Student: The target is a DNA-packaging protein from Anaerococcus: MKNAEKIDSLTTLVKQREGILNSVQDEYIKAIVEGVIKELEKQHGISVNLDDMDIFMLIVDMASFRYSNRDSIEGFPKHLEYRLRNFYINKSNDIEGE

The starting binder is a nanobody, numbered sequentially along its chain: QVQLQESGGGLVQAGGSLRLSCAASGSISSNDTMGWYRQAPGKQRELVAVILVDFTMYADSVKGRFTISRDNAKNTVYLQMDSLRPEDTAVYYCNARIVRGGYYEYWGQGTQVTVSS

Predicted structure:
């Protein structure tokens, strides 16, 4: 499956998680998905392989969270940021941390 | 608070079938992610199948043999396992991930599946 098709799948899953039935926000949600991928690669040093089920579903969770909090002035709550950081450390670039 | 209870594990001969069930209690909906993981002796826990609404995804090792499904009326997720092989032997765990109101992850206690040759 091409990466473009997998990004479309991720976008659809965020819509399904949030109960969105129309396509009005598709480009906005896709941008959130792409932003999460860039965040994982650039800020957390995680090599994103969209064929990896764990990474694929992590992107869905992160993008869903960002969509649900799109009207917030602040980023992730400190509690969620701490939990996601611990998750990333356990799944990071270290081969033993798989 | 969510509690997950697996059932349906057991001993089966290669080529046979089993159906695992995961009954969820508490505040979980079809818009939350549920899935099955497994852990064989001496190996790391691996994700086998996930379901979110009508989306499903499977590990390559089980595609075409395993089917995840959900009965929303019973708040229960199933894993139908067909054409079982000895390498499918593991403890199977149900998992739920909820992103509403934060990030929450729940695990069942596991059910043993043993596939004999």
């Amino acid at each position: 499956m091409k990466n473009a098709e997998k990004i479309d799948s991720l976008t659809t899953l965020v819509k399904q998680r949030e109960g969105i039935l129309n396509s009005v926000q598709d480009e906005y949600i896709k941008a959130i998905v792409e932003g999460v991928i860039k965040e994982l690669e650039k800020q957390h040093g995680i090599s994103v392989n969209l064929d990896d089920m764990d990474i694929f579903m992590l992107i869905v969770d992160m993008a869903s969270f960002r969509y649900s909090n799109r009207d917030s002035i602040e980023g992730f709550p400190k509690h969620l940021e701490y939990r996601l950081r611990n998750f990333y450390i356990n799944k990071s670039n270290d081969i033993e941390g798989e | 608070q969510v509690q997950l209870q697996e059932s349906g594990g057991g001993l089966v001969q290669a080529g046979g079938s089993l159906r695992l069930s995961c009954a969820a209690s508490g505040s979980i909906s079809s818009n939350d992610t549920m899935g099955w993981y497994r852990q064989a002796p001496g190996k790391q826990r691996e994700l086998v199948a996930v379901i979110l609404v009508d989306f499903t995804m499977y590990a390559d090792s089980v595609k075409g043999r395993f089917t995840i499904s959900r009965d929303n009326a019973k708040n229960t997720v199933y894993l139908q396992m067909d054409s079982l092989r000895p390498e499918d032997t593991a403890v199977y765990y149900c998992n739920a991930r909820i992103v509403r109101g934060g990030y929450y992850e729940y695990w069942g206690q596991g059910t043993q599946v043993t596939v004999s040759s």

Tutor: Every structure and outcome here reflects a computer's prediction of the interface, and none is a laboratory measurement.

Student: Is it true that T33W/L52F/V99M would leave binding unaffected?

Tutor: No, predicted binding rises. In CDR1, T33 hydrogen-bonds to the target's R17. The much larger W33 instead lies against the target's L13, F56, M57 and V60 and hydrogen-bonds to D61. Tryptophan plausibly suits this greasy patch with a polar edge, though no replacement is tested alone. F52 in CDR2 keeps the target's L13 and R17, while M99 in CDR3 keeps D61 but loses F65. The binder's R97 switches its salt bridge from the target's D61 to D54. This becomes the running best.

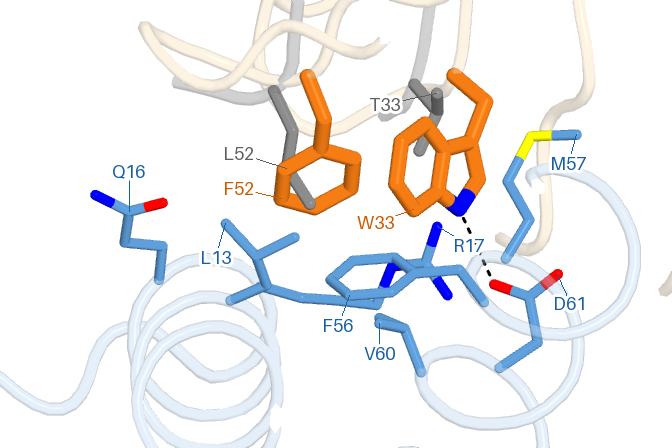
T33W and L52F near target L13, R17, F56 and D61, with old side chains gray, new ones orange and target residues blue. In every panel, a dashed line is a polar contact in that particular model; a bond that most other predictions lack is treated as absent in the text.

Student: Is the N31R/F52Y/M57Q variant predicted to bind less well than the running best?

Tutor: Yes, far weaker binding is predicted, and no reliable complex emerges. The binder's M57, in CDR2, rests against the target's D51, M53 and F56, a largely oily site that may suit glutamine poorly. Arginine at 31 would also bring positive charge near the target's R17, and tyrosine at 52 adds a hydroxyl near L13. Any could contribute.

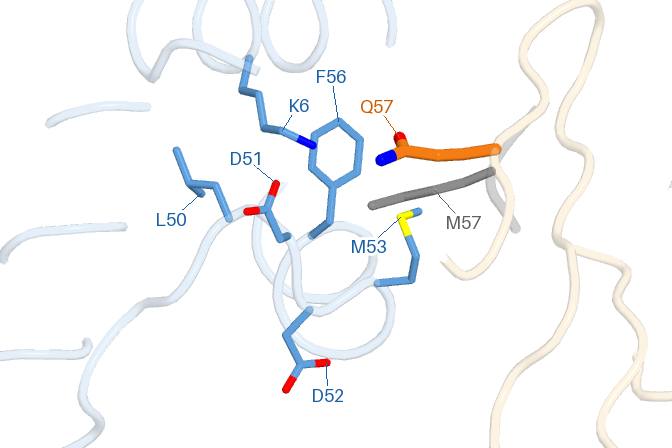
M57Q beside target D51, M53 and F56.

Student: Assess whether Y103F damages binding.

Tutor: It doesn't; predicted binding is stable. Either ring at this CDR3 position touches the target's H79 and R83, so the hydroxyl seems dispensable here. The running best keeps tyrosine.

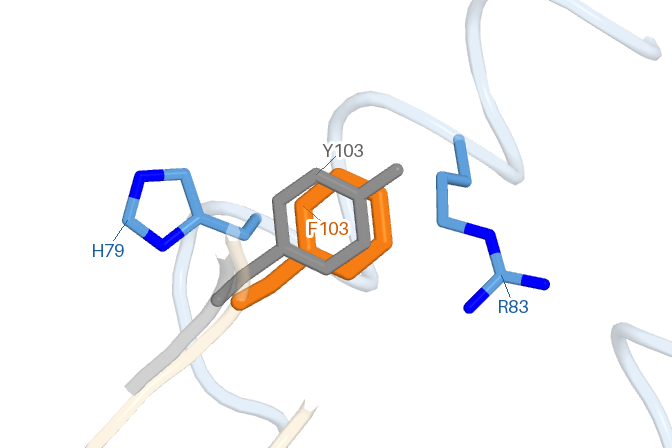
Y103F beside target H79 and R83.

Student: Would R97G/M99V leave binding unaffected?

Tutor: No, predicted binding drops sharply, with no dependable placement. Glycine removes the CDR3 salt bridge to the target's D54 and loosens the backbone, while valine shortens the side chain touching D61. The starting design accommodates V99, so I suspect R97G more.

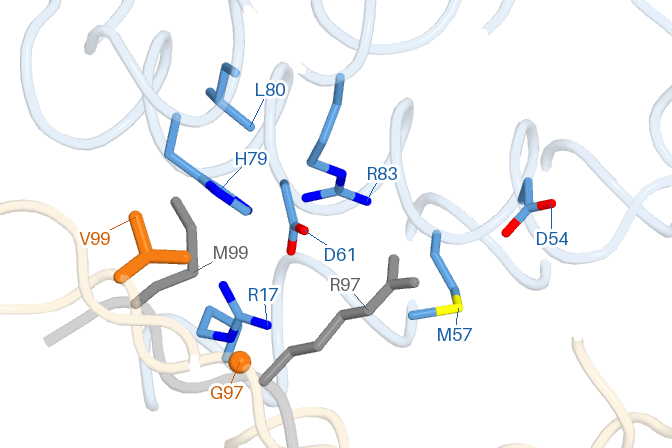
R97G and M99V near target D54, D61 and R83.

Student: Is weaker binding expected from V50I/Y103F?

Tutor: No, better binding is expected. In CDR2, I50 meets the target's M53 and M57 as valine does, but with an extra carbon. F103 keeps the target's H79 and R83 and adds a backbone hydrogen bond to H79, and the binder's R97 now touches the target's M57. Since Y103F alone changes little, isoleucine probably helps by fitting the methionines more snugly, perhaps in concert with F103. Both replacements enter the running best.

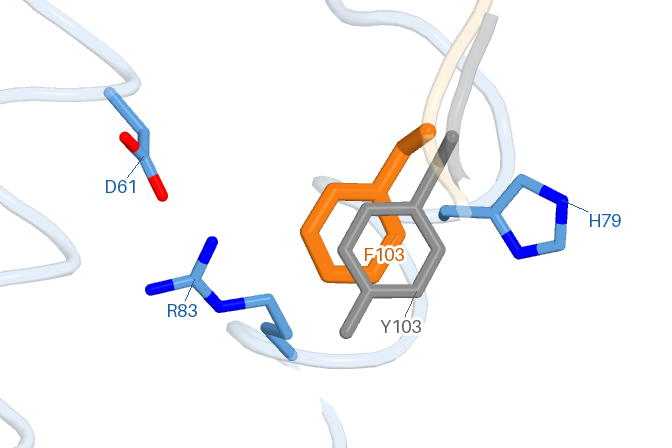
Y103F near target D61, H79 and R83.

Student: Assess whether I50V/F52L harms binding.

Tutor: It does; modelled binding suffers. V50 retains the target's M57 but loses M53, and L52 retains L13 but loses R17. The binder's W33 also leaves the target's L13, and R97 loses its salt bridge. The smaller side chains apparently fill the interface less well, so I50 and F52 stay.

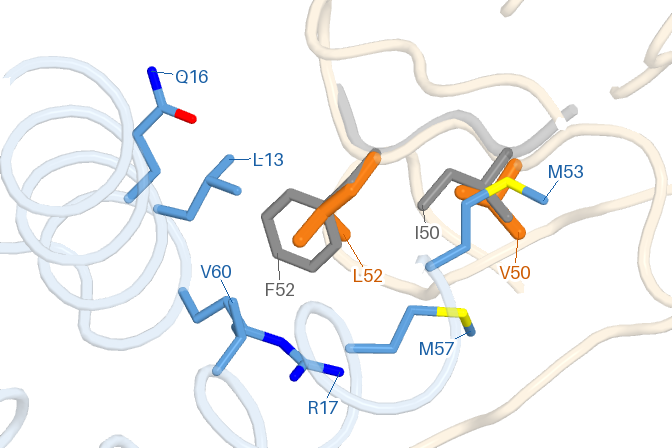
I50V and F52L near target L13, R17, M53 and M57.

Student: Is it true that F52Y/F55Q/Y58S would make no difference?

Tutor: No, predicted binding falls steeply, and the model cannot settle on a complex. All three lie in CDR2. F52 and F55 both cover the target's L13, with F55 also meeting F56, whereas the binder's Y58 only grazes the target's M53. Making that hydrophobic cover more polar is a likely cause, though the replacements aren't separated.

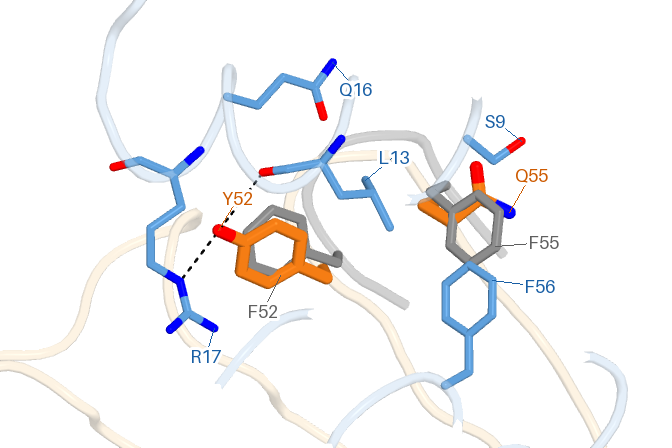
F52Y and F55Q near target L13, R17 and F56.

Student: Would the V53G variant be expected to bind less well than the running best?

Tutor: No, better binding is expected. V53 in CDR2 touches the target's Q16, while glycine makes no lasting contact. Elsewhere, the binder's framework residue L47 gains the target's M57. These contacts don't readily explain the gain; glycine may let the loop settle more comfortably. G53 joins the running best.

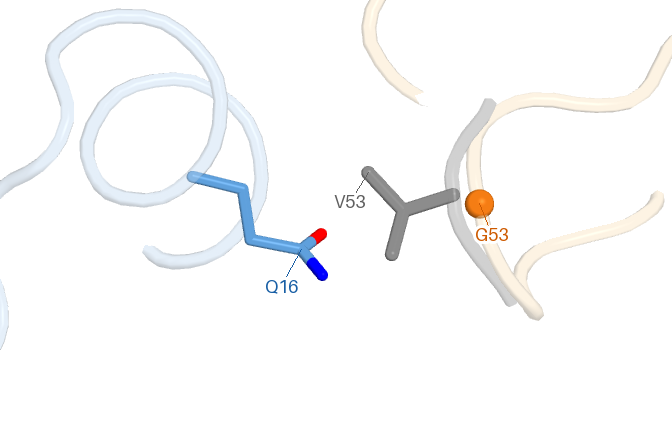
V53G beside target Q16.

Student: Assess whether I50L/F103Y damages binding.

Tutor: It does; predicted binding suffers badly. L50 still meets both target methionines, but the binder's W33 loses the target's F56, and L47 loses D54 and M57. In the running best, F103 sits against the target's F65, P77, H79 and L80; tyrosine keeps only H79, without the backbone hydrogen bond. Leucine's different branching may disturb its neighbors, or the hydroxyl, harmless earlier, may fit this setting poorly.

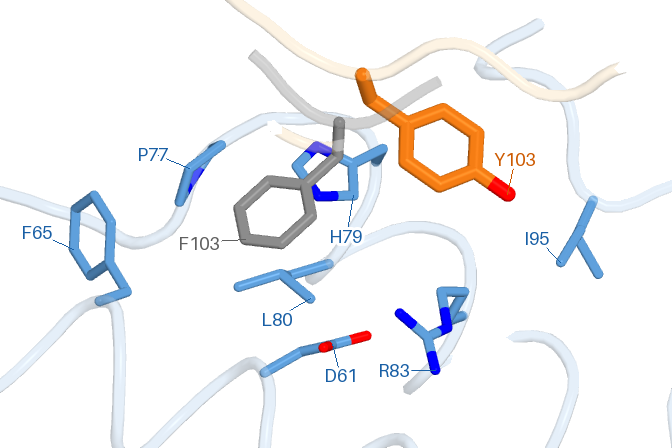
F103Y near target F65, P77, H79 and L80.

Student: Would binding be unaffected by I50L/M57Q/R97V?

Tutor: No, computed binding drops heavily, leaving no trustworthy arrangement. Valine cannot form the salt bridge to the target's D54, glutamine puts an amide by M53 and F56, and leucine reshapes the contact with the target's methionines. All three disturb one stretch of the target, so their effects may add up.

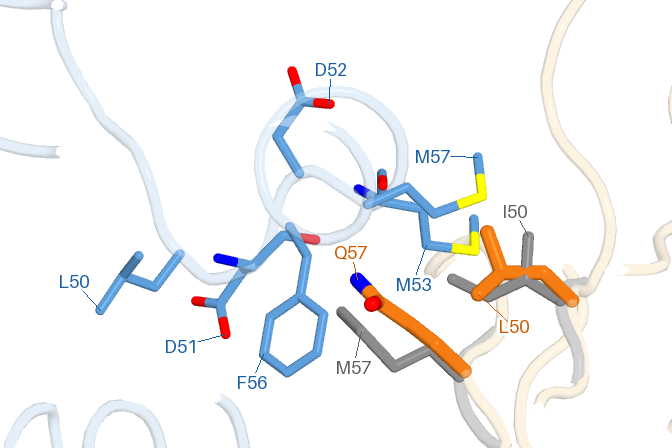
I50L and M57Q, laid onto the earlier design's pose, near target D51, M53, F56 and M57.

Student: Is weaker binding predicted with F55R?

Tutor: Yes, much weaker binding is predicted, with no credible docked structure. This single replacement shows that position 55 matters. Phenylalanine lies against the target's L13 and F56, and a flexible, charged arginine is presumably a poor partner for those nonpolar side chains.

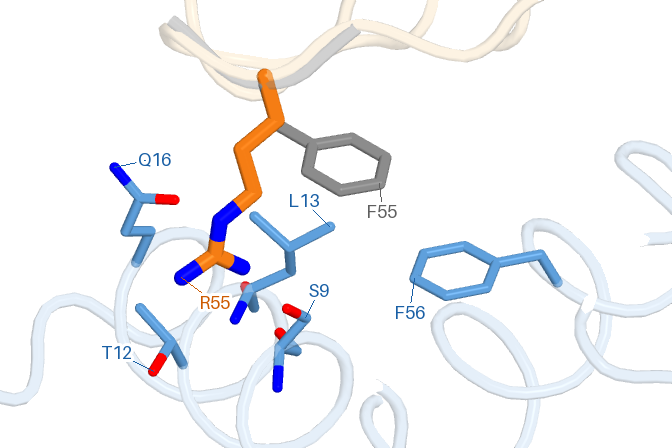
F55R, laid onto the earlier design's pose, near target L13 and F56.

Student: Assess whether M57A/Y58L/M99Y hurts binding.

Tutor: It does; predicted binding suffers greatly. Alanine at the binder's 57 keeps the target's M53 but no longer reaches D51 or F56. L58, like tyrosine, merely brushes M53. M99 in the running best spans the target's R17, S64 and F65, and tyrosine gives up R17. The binder's L47 also loses the target's M57. Removing methionine's reach at 57 and its flexibility at 99 could both matter.

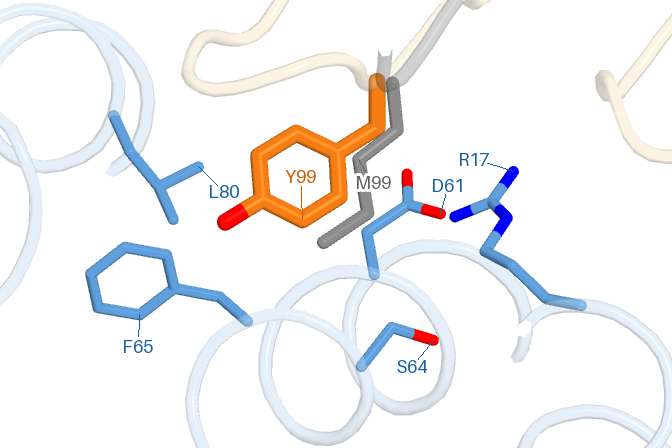
M99Y near target R17, S64 and F65.

Student: Is it true that N31L/W33L/F55V would leave binding as it is?

Tutor: No, predicted binding drops a long way, and the placement becomes uncertain. In the running best, N31 hydrogen-bonds to the backbone of the target's Q16, and W33 to D61; leucine side chains can do neither. L33 and V55 also offer less surface to the target's L13 and F56. Being hydrophobic is seemingly not enough.

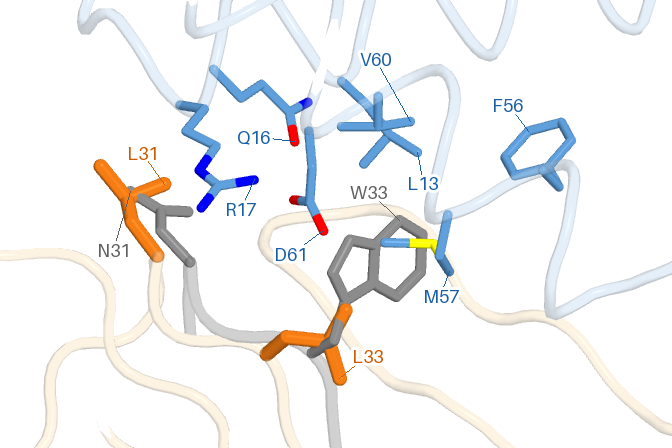
N31L and W33L near target L13, Q16, F56 and D61.

Student: Should F55P be expected to bind less well than the running best?

Tutor: Yes, far poorer binding is expected, with no convincing complex. Proline removes the ring contacting the target's L13 and F56 and constrains the CDR2 backbone. Together with the arginine result, this suggests that the site needs a large nonpolar side chain.

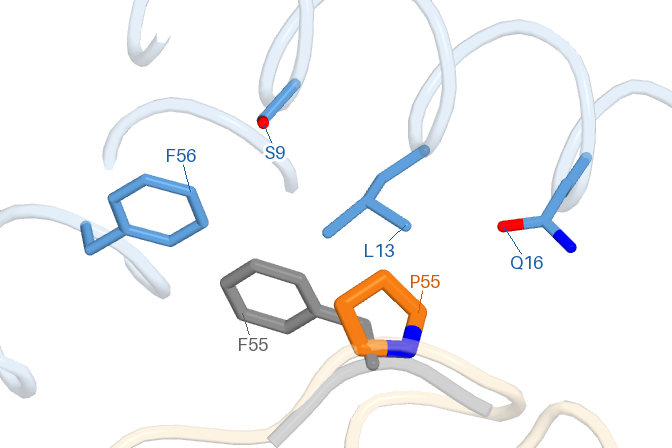
F55P, laid onto the earlier design's pose, near target L13 and F56.

Student: Assess whether I50V/R97E damages binding.

Tutor: It does; modelled binding suffers severely. R97 pairs with the target's D54 despite lying near the positive R83. Glutamate pairs with R83 instead, but loses D54 and sits near the negative D61. V50 still touches both target methionines, while the binder's W33 loses F56 and L47 loses the target's M57. The acidic neighbors appear to favor a positive residue, although valine may share the blame.

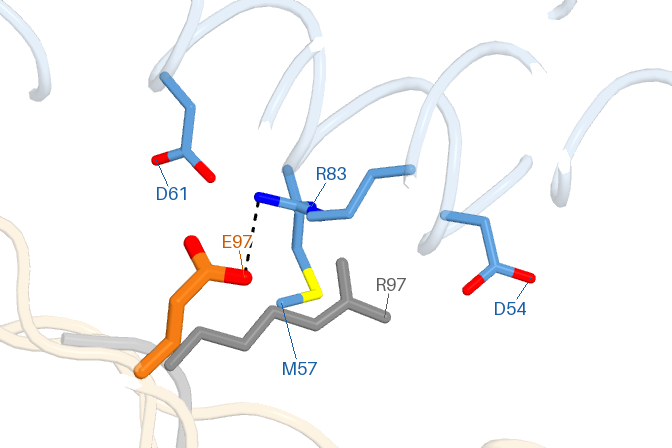
R97E near target D54, M57, D61 and R83.

Student: Would N31G/W33F/F55H leave binding unaffected?

Tutor: No, predicted binding falls markedly, and no firm placement emerges. Glycine removes the side chain that meets the target's Q16, phenylalanine lacks the ring NH that can bond to D61, and histidine is smaller and more polar against L13 and F56. Keeping rings at 33 and 55 doesn't suffice in this combination.

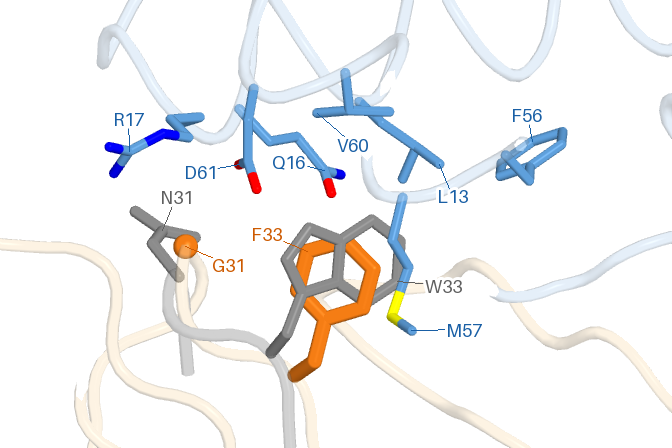
N31G and W33F near target L13, Q16, F56 and D61.

Student: Which design is best overall?

Tutor: The one carrying T33W/V50I/L52F/V53G/V99M/Y103F. It has a confidently modelled interface and is predicted to bind far better than the start: QVQLQESGGGLVQAGGSLRLSCAASGSISSNDWMGWYRQAPGKQRELVAIIFGDFTMYADSVKGRFTISRDNAKNTVYLQMDSLRPEDTAVYYCNARIMRGGFYEYWGQGTQVTVSS

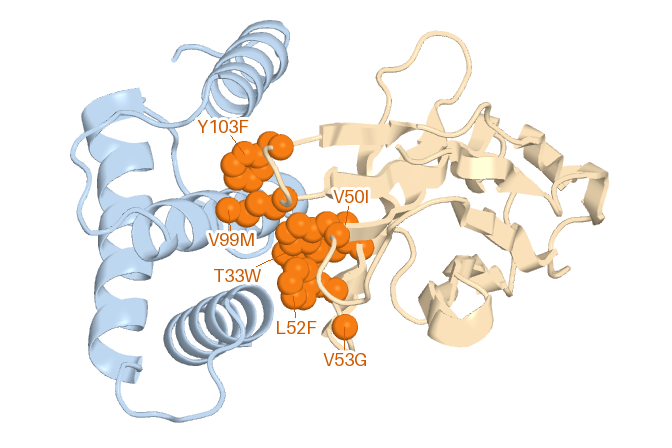
The whole final complex, with the target pale blue, the binder pale orange and side chains that differ from the start as orange spheres.

Student: What does this target want from a binder?

Tutor: The predictions favor large, well-fitted nonpolar side chains over the target's L13, M53, F56, M57 and V60. On the binder, that means tryptophan at 33, which also bonds to the target's D61, phenylalanines at 52 and 55, isoleucine at 50 and methionine at 57, supported by L47. In CDR3 they favor arginine at 97 for the target's D54, with methionine at 99 and phenylalanine at 103 around the target's F65. The binder's N31 supplies a hydrogen bond to the target's Q16, and position 53 does better as glycine than valine.

They disfavor arginine or proline at 55. With less certainty, because those replacements come in groups, they also argue against shrinking the hydrophobic side chains or making them polar, using leucine at 50, or giving up the positive charge at 97.